Student: The target is V-type ATP synthase subunit F from an Acholeplasmataceae bacterium.

Target sequence: MKAIYALGNSKTVFLFQSIGIEAFLVTNEKAFNEKLKELTNAKIIIVAETLAPFLSDSQKYEKETYPIILFLPMEGKESGLGLEQLKKDVEKAIGIALLR

Starting nanobody, numbered sequentially along the chain: QVQLVESGGGSVQAGGSLRLSCAASGRTISGFLMAWFRQAPGKERENVAVISSSGGGTYYAESVKGRFTISRDNAKNTVYLQMNSLKPEDTAVYYCAALDVGRARRIGTNRMDYWGQGTQVTVSS

Here is the predicted structure of the unmutated complex.
């Protein structure tokens, strides 16, 4: 079972698979929220920042057993240098999540 | 802490234009995704427009696409919503909101980190 997933609204999200993070393309609010419900056993879900308005305001997700959401920019990572930056962004985001 | 204050609301005839402003204070908006939401009476608050933290990505609700334009001016710490070709169904309280990009969140918390108080927009036929 995987602990970390990525959701994005463009093909750039699939770069996460090159660093071992399973990625999904979601392009509308319904698809986004349905995918989130499928990933209830995740620890961390990395989300393209532009999907933030699709996140549901629901009180039932307050418990610690639900995943932590990390919003990241996903533009500009198409090159080899982009991959190294992606790894650093993920490590930073995970470090921030653990401090909470 | 970030404080967001909307201005520029008011009454306008259908077909008219308004420009809303959202002045931020406390922190620079350069690391924030900024958004406009609206809430009509008896309806849920809905996202209208989004601008990415870099300014390079925008999103618009289908009901406003082609009529509304979101923009940001980081030097003035301000976000704008230009609303053209207004219709009576655009009548709502409009809210500015900000998300701190890279901040961890639990599912089920508020969608955005900071919200303004709202400004009323009324479009008469």
């Amino acid at each position: 079972m995987k602990a970390i997933y990525a959701l994005g609204n463009s093909k750039t999200v699939f770069l996460f698979q090159s660093i071992g993070i399973e990625a999904f393309l979601v392009t509308n609010e319904k698809a986004f929220n349905e995918k989130l419900k499928e990933l209830t056993n995740a620890k961390i879900i990395i989300v393209a920042e532009t999907l933030a308005p699709f996140l549901s305001d629901s009180q039932k997700y307050e418990k610690e057993t639900y995943p932590i959401i990390l919003f990241l920019p996903m533009e500009g990572k198409e090159s080899g240098l982009g991959l190294e930056q992606l790894k650093k962004d993920v490590e930073k985001a995970i470090g921030i999540a653990l401090l909470r | 802490q970030v404080q967001l204050v909307e201005s520029g609301g008011g009454s306008v005839q259908a077909g008219g234009s308004l420009r809303l402003s959202c002045a931020a204070s406390g922190r620079t908006i350069s690391g924030f995704l900024m958004a406009w939401f609206r809430q009509a009476p008896g309806k849920e608050r809905e996202n209208v427009a989004v601008i990415s933290s870099s300014g390079g990505g925008t999103y618009y609700a289908e009901s406003v696409k082609g009529r509304f334009t979101i923009s940001r001016d980081n030097a003035k710490n301000t976000v704008y919503l230009q609303m053209n070709s207004l219709k009576p169904e655009d009548t709502a309280v409009y809210y500015c909101a900000a998300l701190d990009v890279g901040r961890a969140r639990r599912i089920g918390t508020n969608r955005m980190d900071y919200w303004g108080q709202g400004t009323q927009v009324t479009v008469s036929s």

Tutor: All structures and outcomes here are predictions from models, and none has been checked by experiment.

Student: The first mutant combines S52K in CDR2 with R106H in CDR3. How does it fare?

Tutor: It underperforms the starting design in silico. Binder S52 originally brushes target E49 and T50, and binder R106 grazes target P67 and I68. The mutant has no reliable pose, so neither mutation can be singled out. The start remains the incumbent.

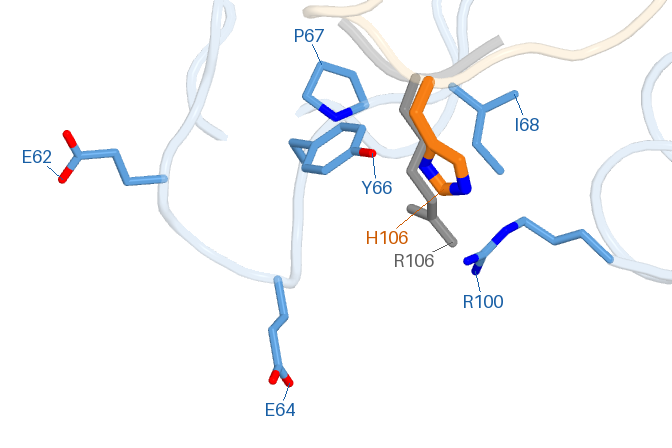
R106H near target Y66, P67 and I68, with the old side chain gray, the new one orange and target residues blue. Here and below, any dashes link polar atoms that lie close in one sampled model; the text goes by what most predictions agree on, which may be fewer bonds.

Student: What about L33R in CDR1 with T109N in CDR3?

Tutor: Predicted binding is far weaker. Binder L33 rests against target E49, while binder T109 only skims target D57. An arginine near a glutamate might suggest a salt bridge, but the model cannot place this mutant with confidence. Losing the leucine's compact packing is one possible cause. Both mutations are dropped.

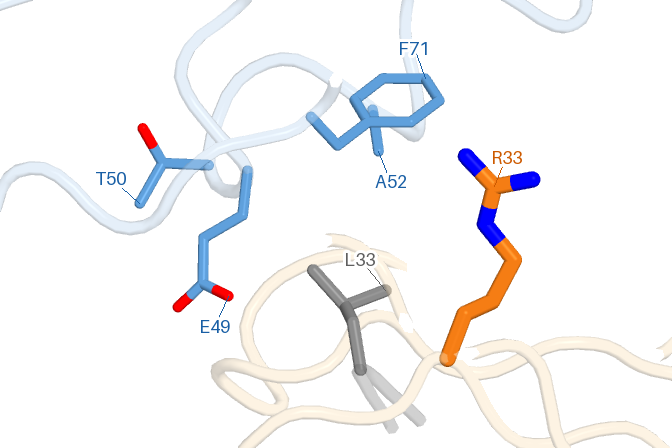
L33R beside target E49, T50, A52 and F71.

Student: Next come G57S in CDR2 and V101L in CDR3.

Tutor: This pair comes out ahead in the prediction and becomes the incumbent. Binder G57 hardly reaches target E75, whereas serine hydrogen-bonds to that loop glutamate through both backbone and side chain. Binder L101 keeps valine's contacts with target E49 and P73 and trades L72 for the aromatic F71. Either the new hydrogen bonds or the longer hydrophobic side chain could be responsible.

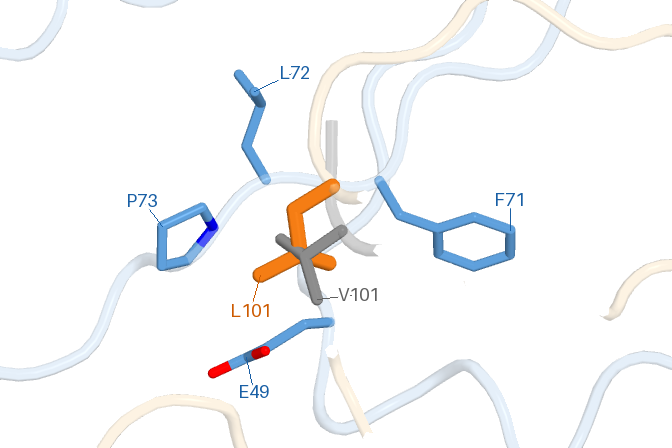
V101L among target E49, F71, L72 and P73.

Student: And Y59L alone, in CDR2?

Tutor: That is computed to be unfavorable, so tyrosine stays. Binder Y59 lies against target P53 and F54. Leucine retains only F54, although binder framework residue N47 picks up P53. A flat ring probably covers the proline better than a branched side chain does.

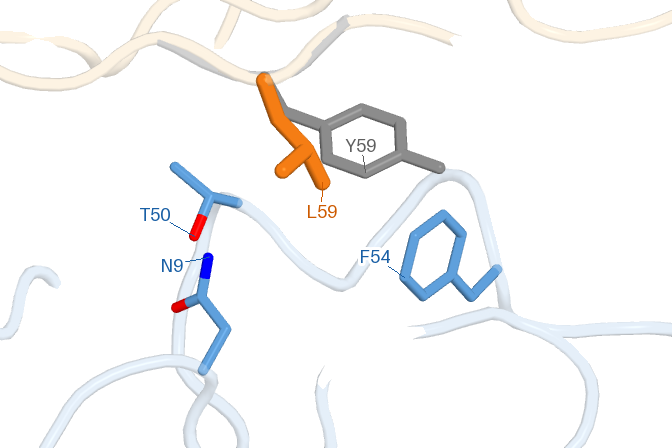
Y59L near target T50 and F54, with the old binder laid onto the new pose.

Student: What happens with L99Q and R106L, both in CDR3?

Tutor: The mutant falls far behind in the prediction, with no trustworthy pose, and is discarded. In the incumbent, binder L99 sits against target F71, while binder R106 only grazes target Y66, P67 and I68. Putting a polar amide beside a phenyl ring is a plausible cost, though the two mutations are not separated.

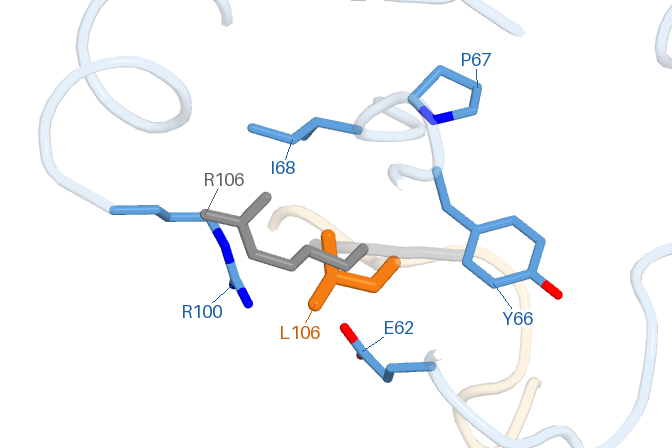
R106L near target Y66, P67 and I68.

Student: How about shortening a CDR3 side chain with I107V?

Tutor: Predicted binding is essentially unchanged. Binder I107 contacts target Y61, P67 and I69; valine holds on to I69 and meets Q59 in place of the other two. The shared hydrophobic contact with I69 may be what matters most. The incumbent keeps isoleucine.

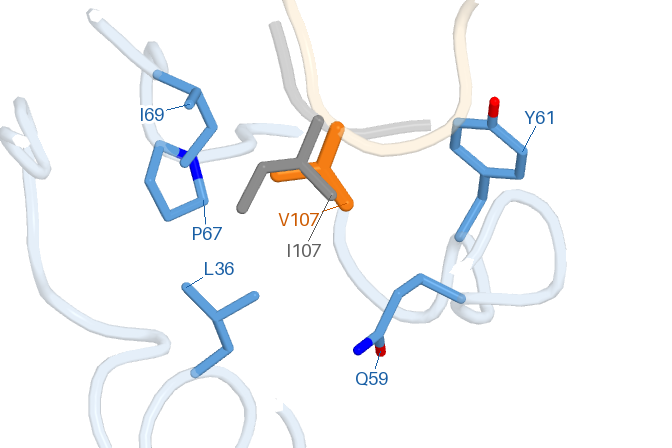
I107V with target Q59, Y61, P67 and I69.

Student: Back in CDR2, what does S52T do?

Tutor: It outperforms the incumbent in silico and replaces it. Binder S52 already hydrogen-bonds to target E75. Threonine preserves that bond and also nestles against target E49, T50 and E75, though binder Y59 loses touch with target F54. The added methyl likely fills a little space while the hydroxyl goes on serving the carboxylate.

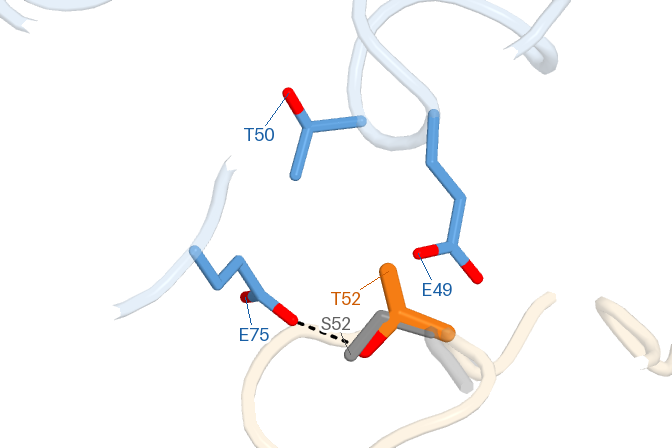
S52T beside target E49, T50 and E75.

Student: Now three CDR3 mutations together: A104L, T109R and R111I.

Tutor: Predicted binding is stronger, and all three are carried forward. Binder A104 touches only target A97, but leucine reaches a hydrophobic patch of strand residues I44, I68 and L70 and helix residue A93. Binder R111 contacts target L55 and hydrogen-bonds to the backbone of A52 and L55; isoleucine gives up those bonds to pack against target A52, L55, S56 and F71. Binder R109 just brushes target Q59, where threonine has no lasting contact.

Elsewhere, binder F37 and N47 gain contacts with target S56, and binder R106 settles against target I68. Burying more nonpolar surface is the likely benefit, but no single mutation can claim it.

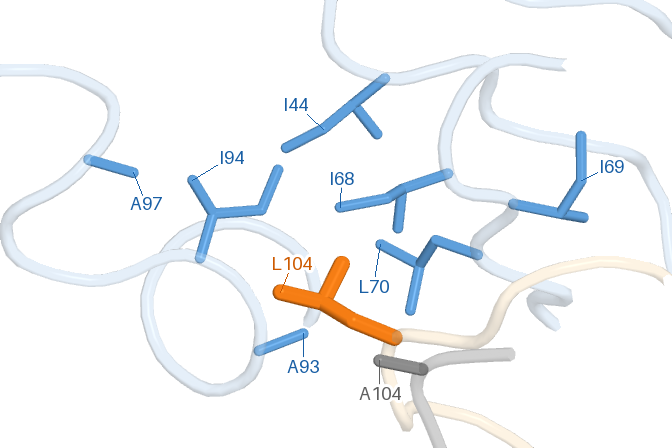
A104L among target I44, I68, L70, A93 and A97.

Student: What if Y59H is paired with I107V?

Tutor: The prediction comes out level, so the incumbent stands. Histidine at binder 59 lies on target P53 as tyrosine does, consistent with a ring being useful there. Valine at binder 107 retains target I69 but lets go of L55. Binder F37 and N47 also lose target S56, with no evident net cost.

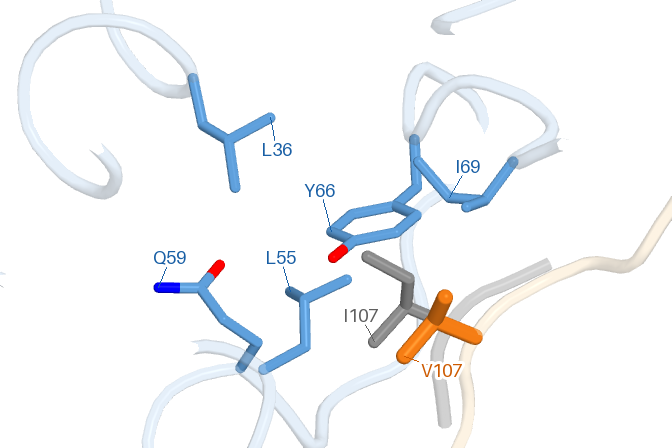
I107V near target L55, Q59 and I69.

Student: And R106M with R109T?

Tutor: Again there is no real difference in silico, and neither is kept. Binder R106 leans on target I68, while methionine only skims Y66 and I68. Threonine at binder 109 makes firmer contact with target Q59 than arginine does. The contacts with target S56 disappear, as does that of binder L104 with target I44. Neither arginine's charge seems essential.

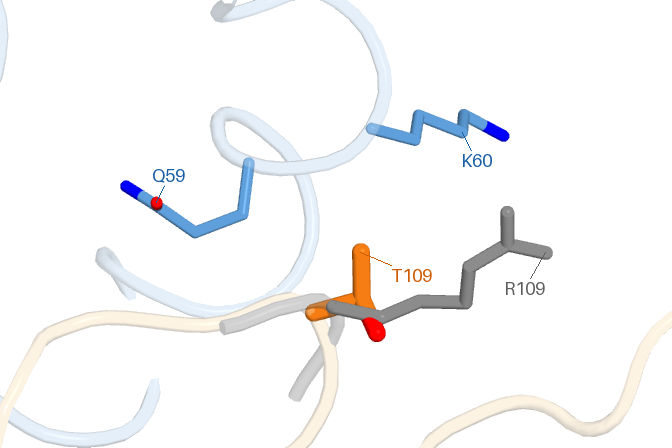
R109T beside target Q59 and K60.

Student: The next mutant carries S57I and L99G.

Tutor: It is computed to be strongly unfavorable and is set aside. Isoleucine at binder 57 touches target T50 and E75 but forms neither of serine's hydrogen bonds to E75. Glycine at binder 99 has no side chain to cover target F71. Binder L101 loses F71 too, binder L104 loses target A93, and binder N47 loses target S56, while binder I107 gains target L36. Both a polar anchor and hydrophobic cover are gone, and either loss could explain the drop.

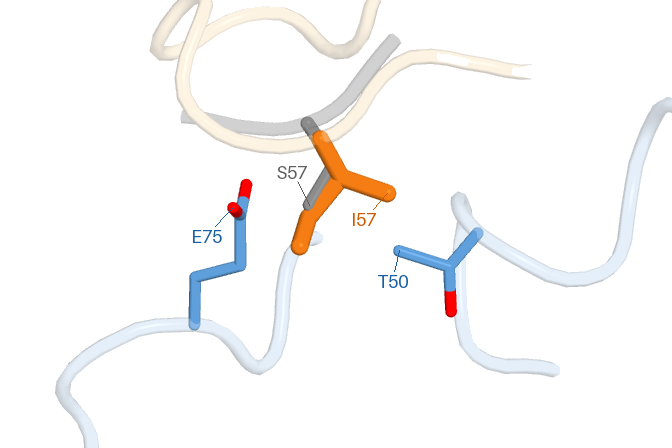
S57I next to target T50 and E75.

Student: How do T52S, S57V and L104F do together?

Tutor: They underperform in silico, so the incumbent holds. Binder S52 keeps the hydrogen bond to target E75 and the contact with E49, but no longer packs against E75. Binder V57 touches target T50 and E75, retaining only the backbone hydrogen bond. Binder F104 adds target I96 and A97 to leucine's partners, while the contacts with target S56 vanish. Touching more residues is no guarantee: the missing hydroxyl at binder 57 may outweigh that gain, or the ring may fit poorly.

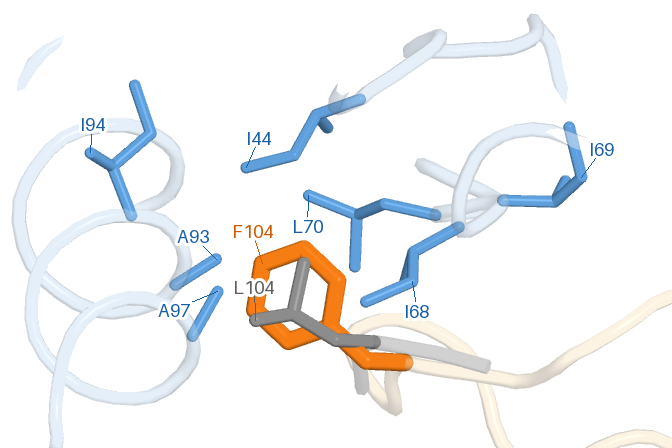
L104F among target I44, I68, L70, A93 and A97.

Student: What about D100E and M112Y in CDR3?

Tutor: The pair is computed to be favorable and gives a new incumbent. Neither position holds a steady contact with the target before or after, and the only other change is that binder F37 leaves target S56. The contacts do not explain this result; an effect on the shape of CDR3 is only a guess.

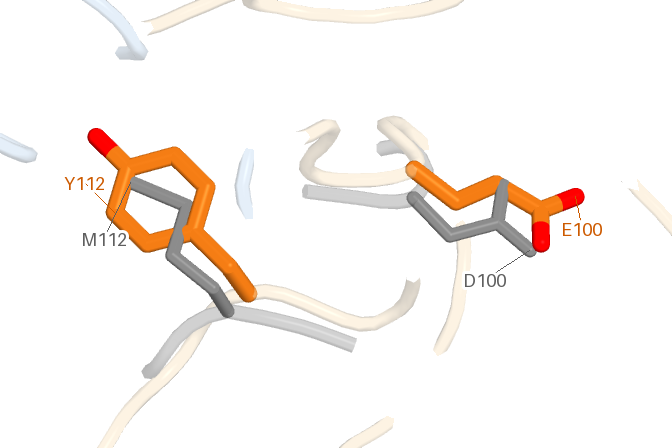
M112Y and D100E, with no target residue close enough to be drawn.

Student: Then T52S with I107L?

Tutor: Predicted binding stays about the same, and the incumbent is retained. Binder S52 gives up threonine's packing against target T50 and E75 but keeps the E49 contact and the hydrogen bond to E75. Binder L107 stays on target Y61 and I69 and loses L55. Threonine's earlier advantage may depend on context, or the leucine may offset its loss.

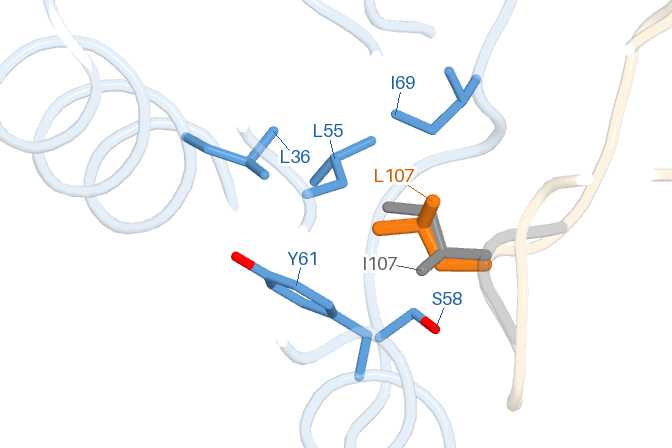
I107L near target L55, Y61 and I69.

Student: And Y59H with L104I?

Tutor: This mutant ties with the incumbent in the prediction and is not adopted. Histidine at binder 59 again preserves the contact with target P53. Isoleucine at binder 104 keeps target I68, L70 and A93 while losing I44 and I94, which suggests that covering the middle of that patch is enough.

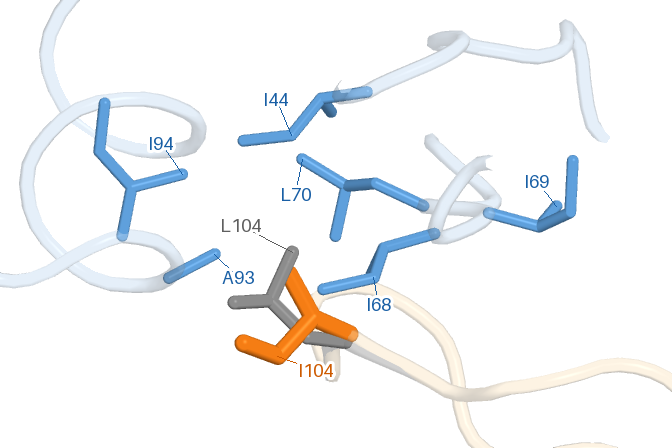
L104I among target I44, I68, L70, A93 and I94.

Student: What comes of V50I and S53N in CDR2, plus L101V?

Tutor: Predicted binding is weaker, so none is kept. Binder I50 contacts target P53 just as valine does. Binder N53 retains the backbone hydrogen bond to target E49 but lacks the one from serine's side chain. Binder V101 swaps target F71 back for L72, and binder T52 stops packing against target E75. The lost E49 bond and the lost F71 contact are both reasonable suspects.

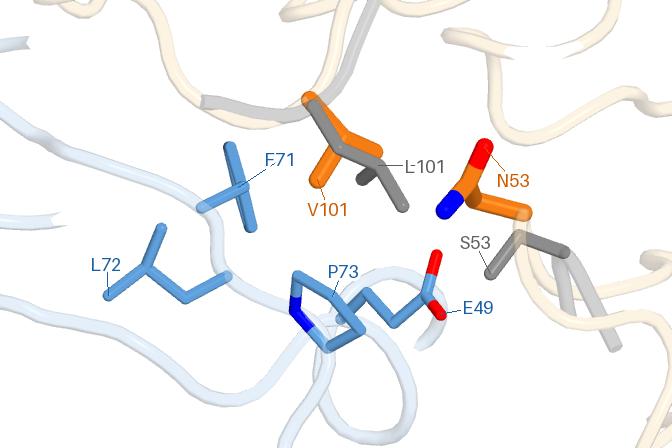
L101V and S53N, with target E49, F71, L72 and P73.

Student: How does Y59A with L99F compare?

Tutor: It comes out behind in the prediction, leaving the incumbent in place. Alanine at binder 59 no longer reaches target P53. Phenylalanine at binder 99 keeps target F71 and adds A52, but binder I111 loses F71 and binder T52 loses target T50. The larger ring may crowd its neighbors, or uncovering the proline may be the main cost.

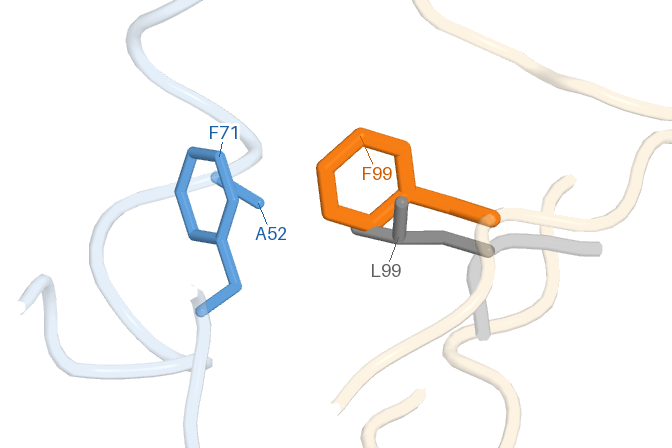
L99F beside target A52 and F71.

Student: Which design is best overall, and what does this target want from a binder?

Tutor: The best carries S52T, G57S, D100E, V101L, A104L, T109R, R111I and M112Y. It far outperforms the start in silico, with a confidently modelled interface.

Final sequence: QVQLVESGGGSVQAGGSLRLSCAASGRTISGFLMAWFRQAPGKERENVAVITSSGGSTYYAESVKGRFTISRDNAKNTVYLQMNSLKPEDTAVYYCAALELGRLRRIGRNIYDYWGQGTQVTVSS

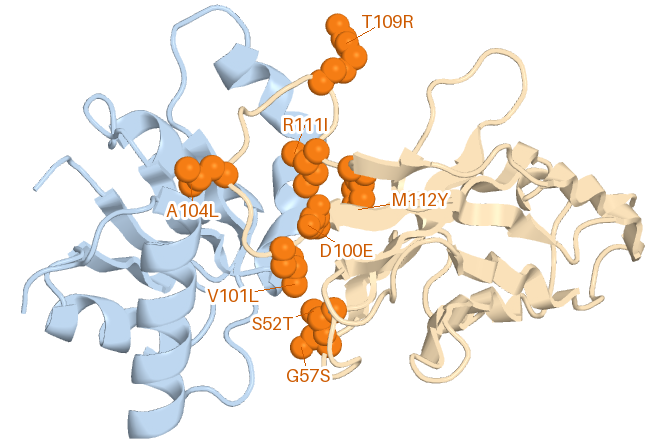
The whole final complex, with the target pale blue, the binder pale orange and side chains that differ from the start as orange spheres.

Tutor: The predictions favor small hydroxyl side chains in CDR2, facing two glutamates. Binder T52, S54 and S57 hydrogen-bond to target E75, and binder S53 to target E49, which binder L33 also packs against. Binder V50 and a ring at 59, tyrosine or histidine, cover target P53.

In CDR3, binder G102 and R105 pair backbone to backbone with the target strand at F71 and I69, and the predictions favor aliphatic side chains around them. Binder L99, L101 and I111 surround target F71. Leucine or isoleucine at binder 104 covers target I68, L70 and A93, and isoleucine, leucine or valine at binder 107 meets target I69. Binder E100 and Y112 are favored as a pair, for reasons the contacts do not reveal.

The predictions argue against leucine at binder 59. More tentatively, since these mutations come in combinations, they disfavor long cationic side chains at binder 33 or 52, giving up the hydroxyls at 53 or 57, alanine at 59, phenylalanine at 104, and glycine, glutamine or phenylalanine in place of L99.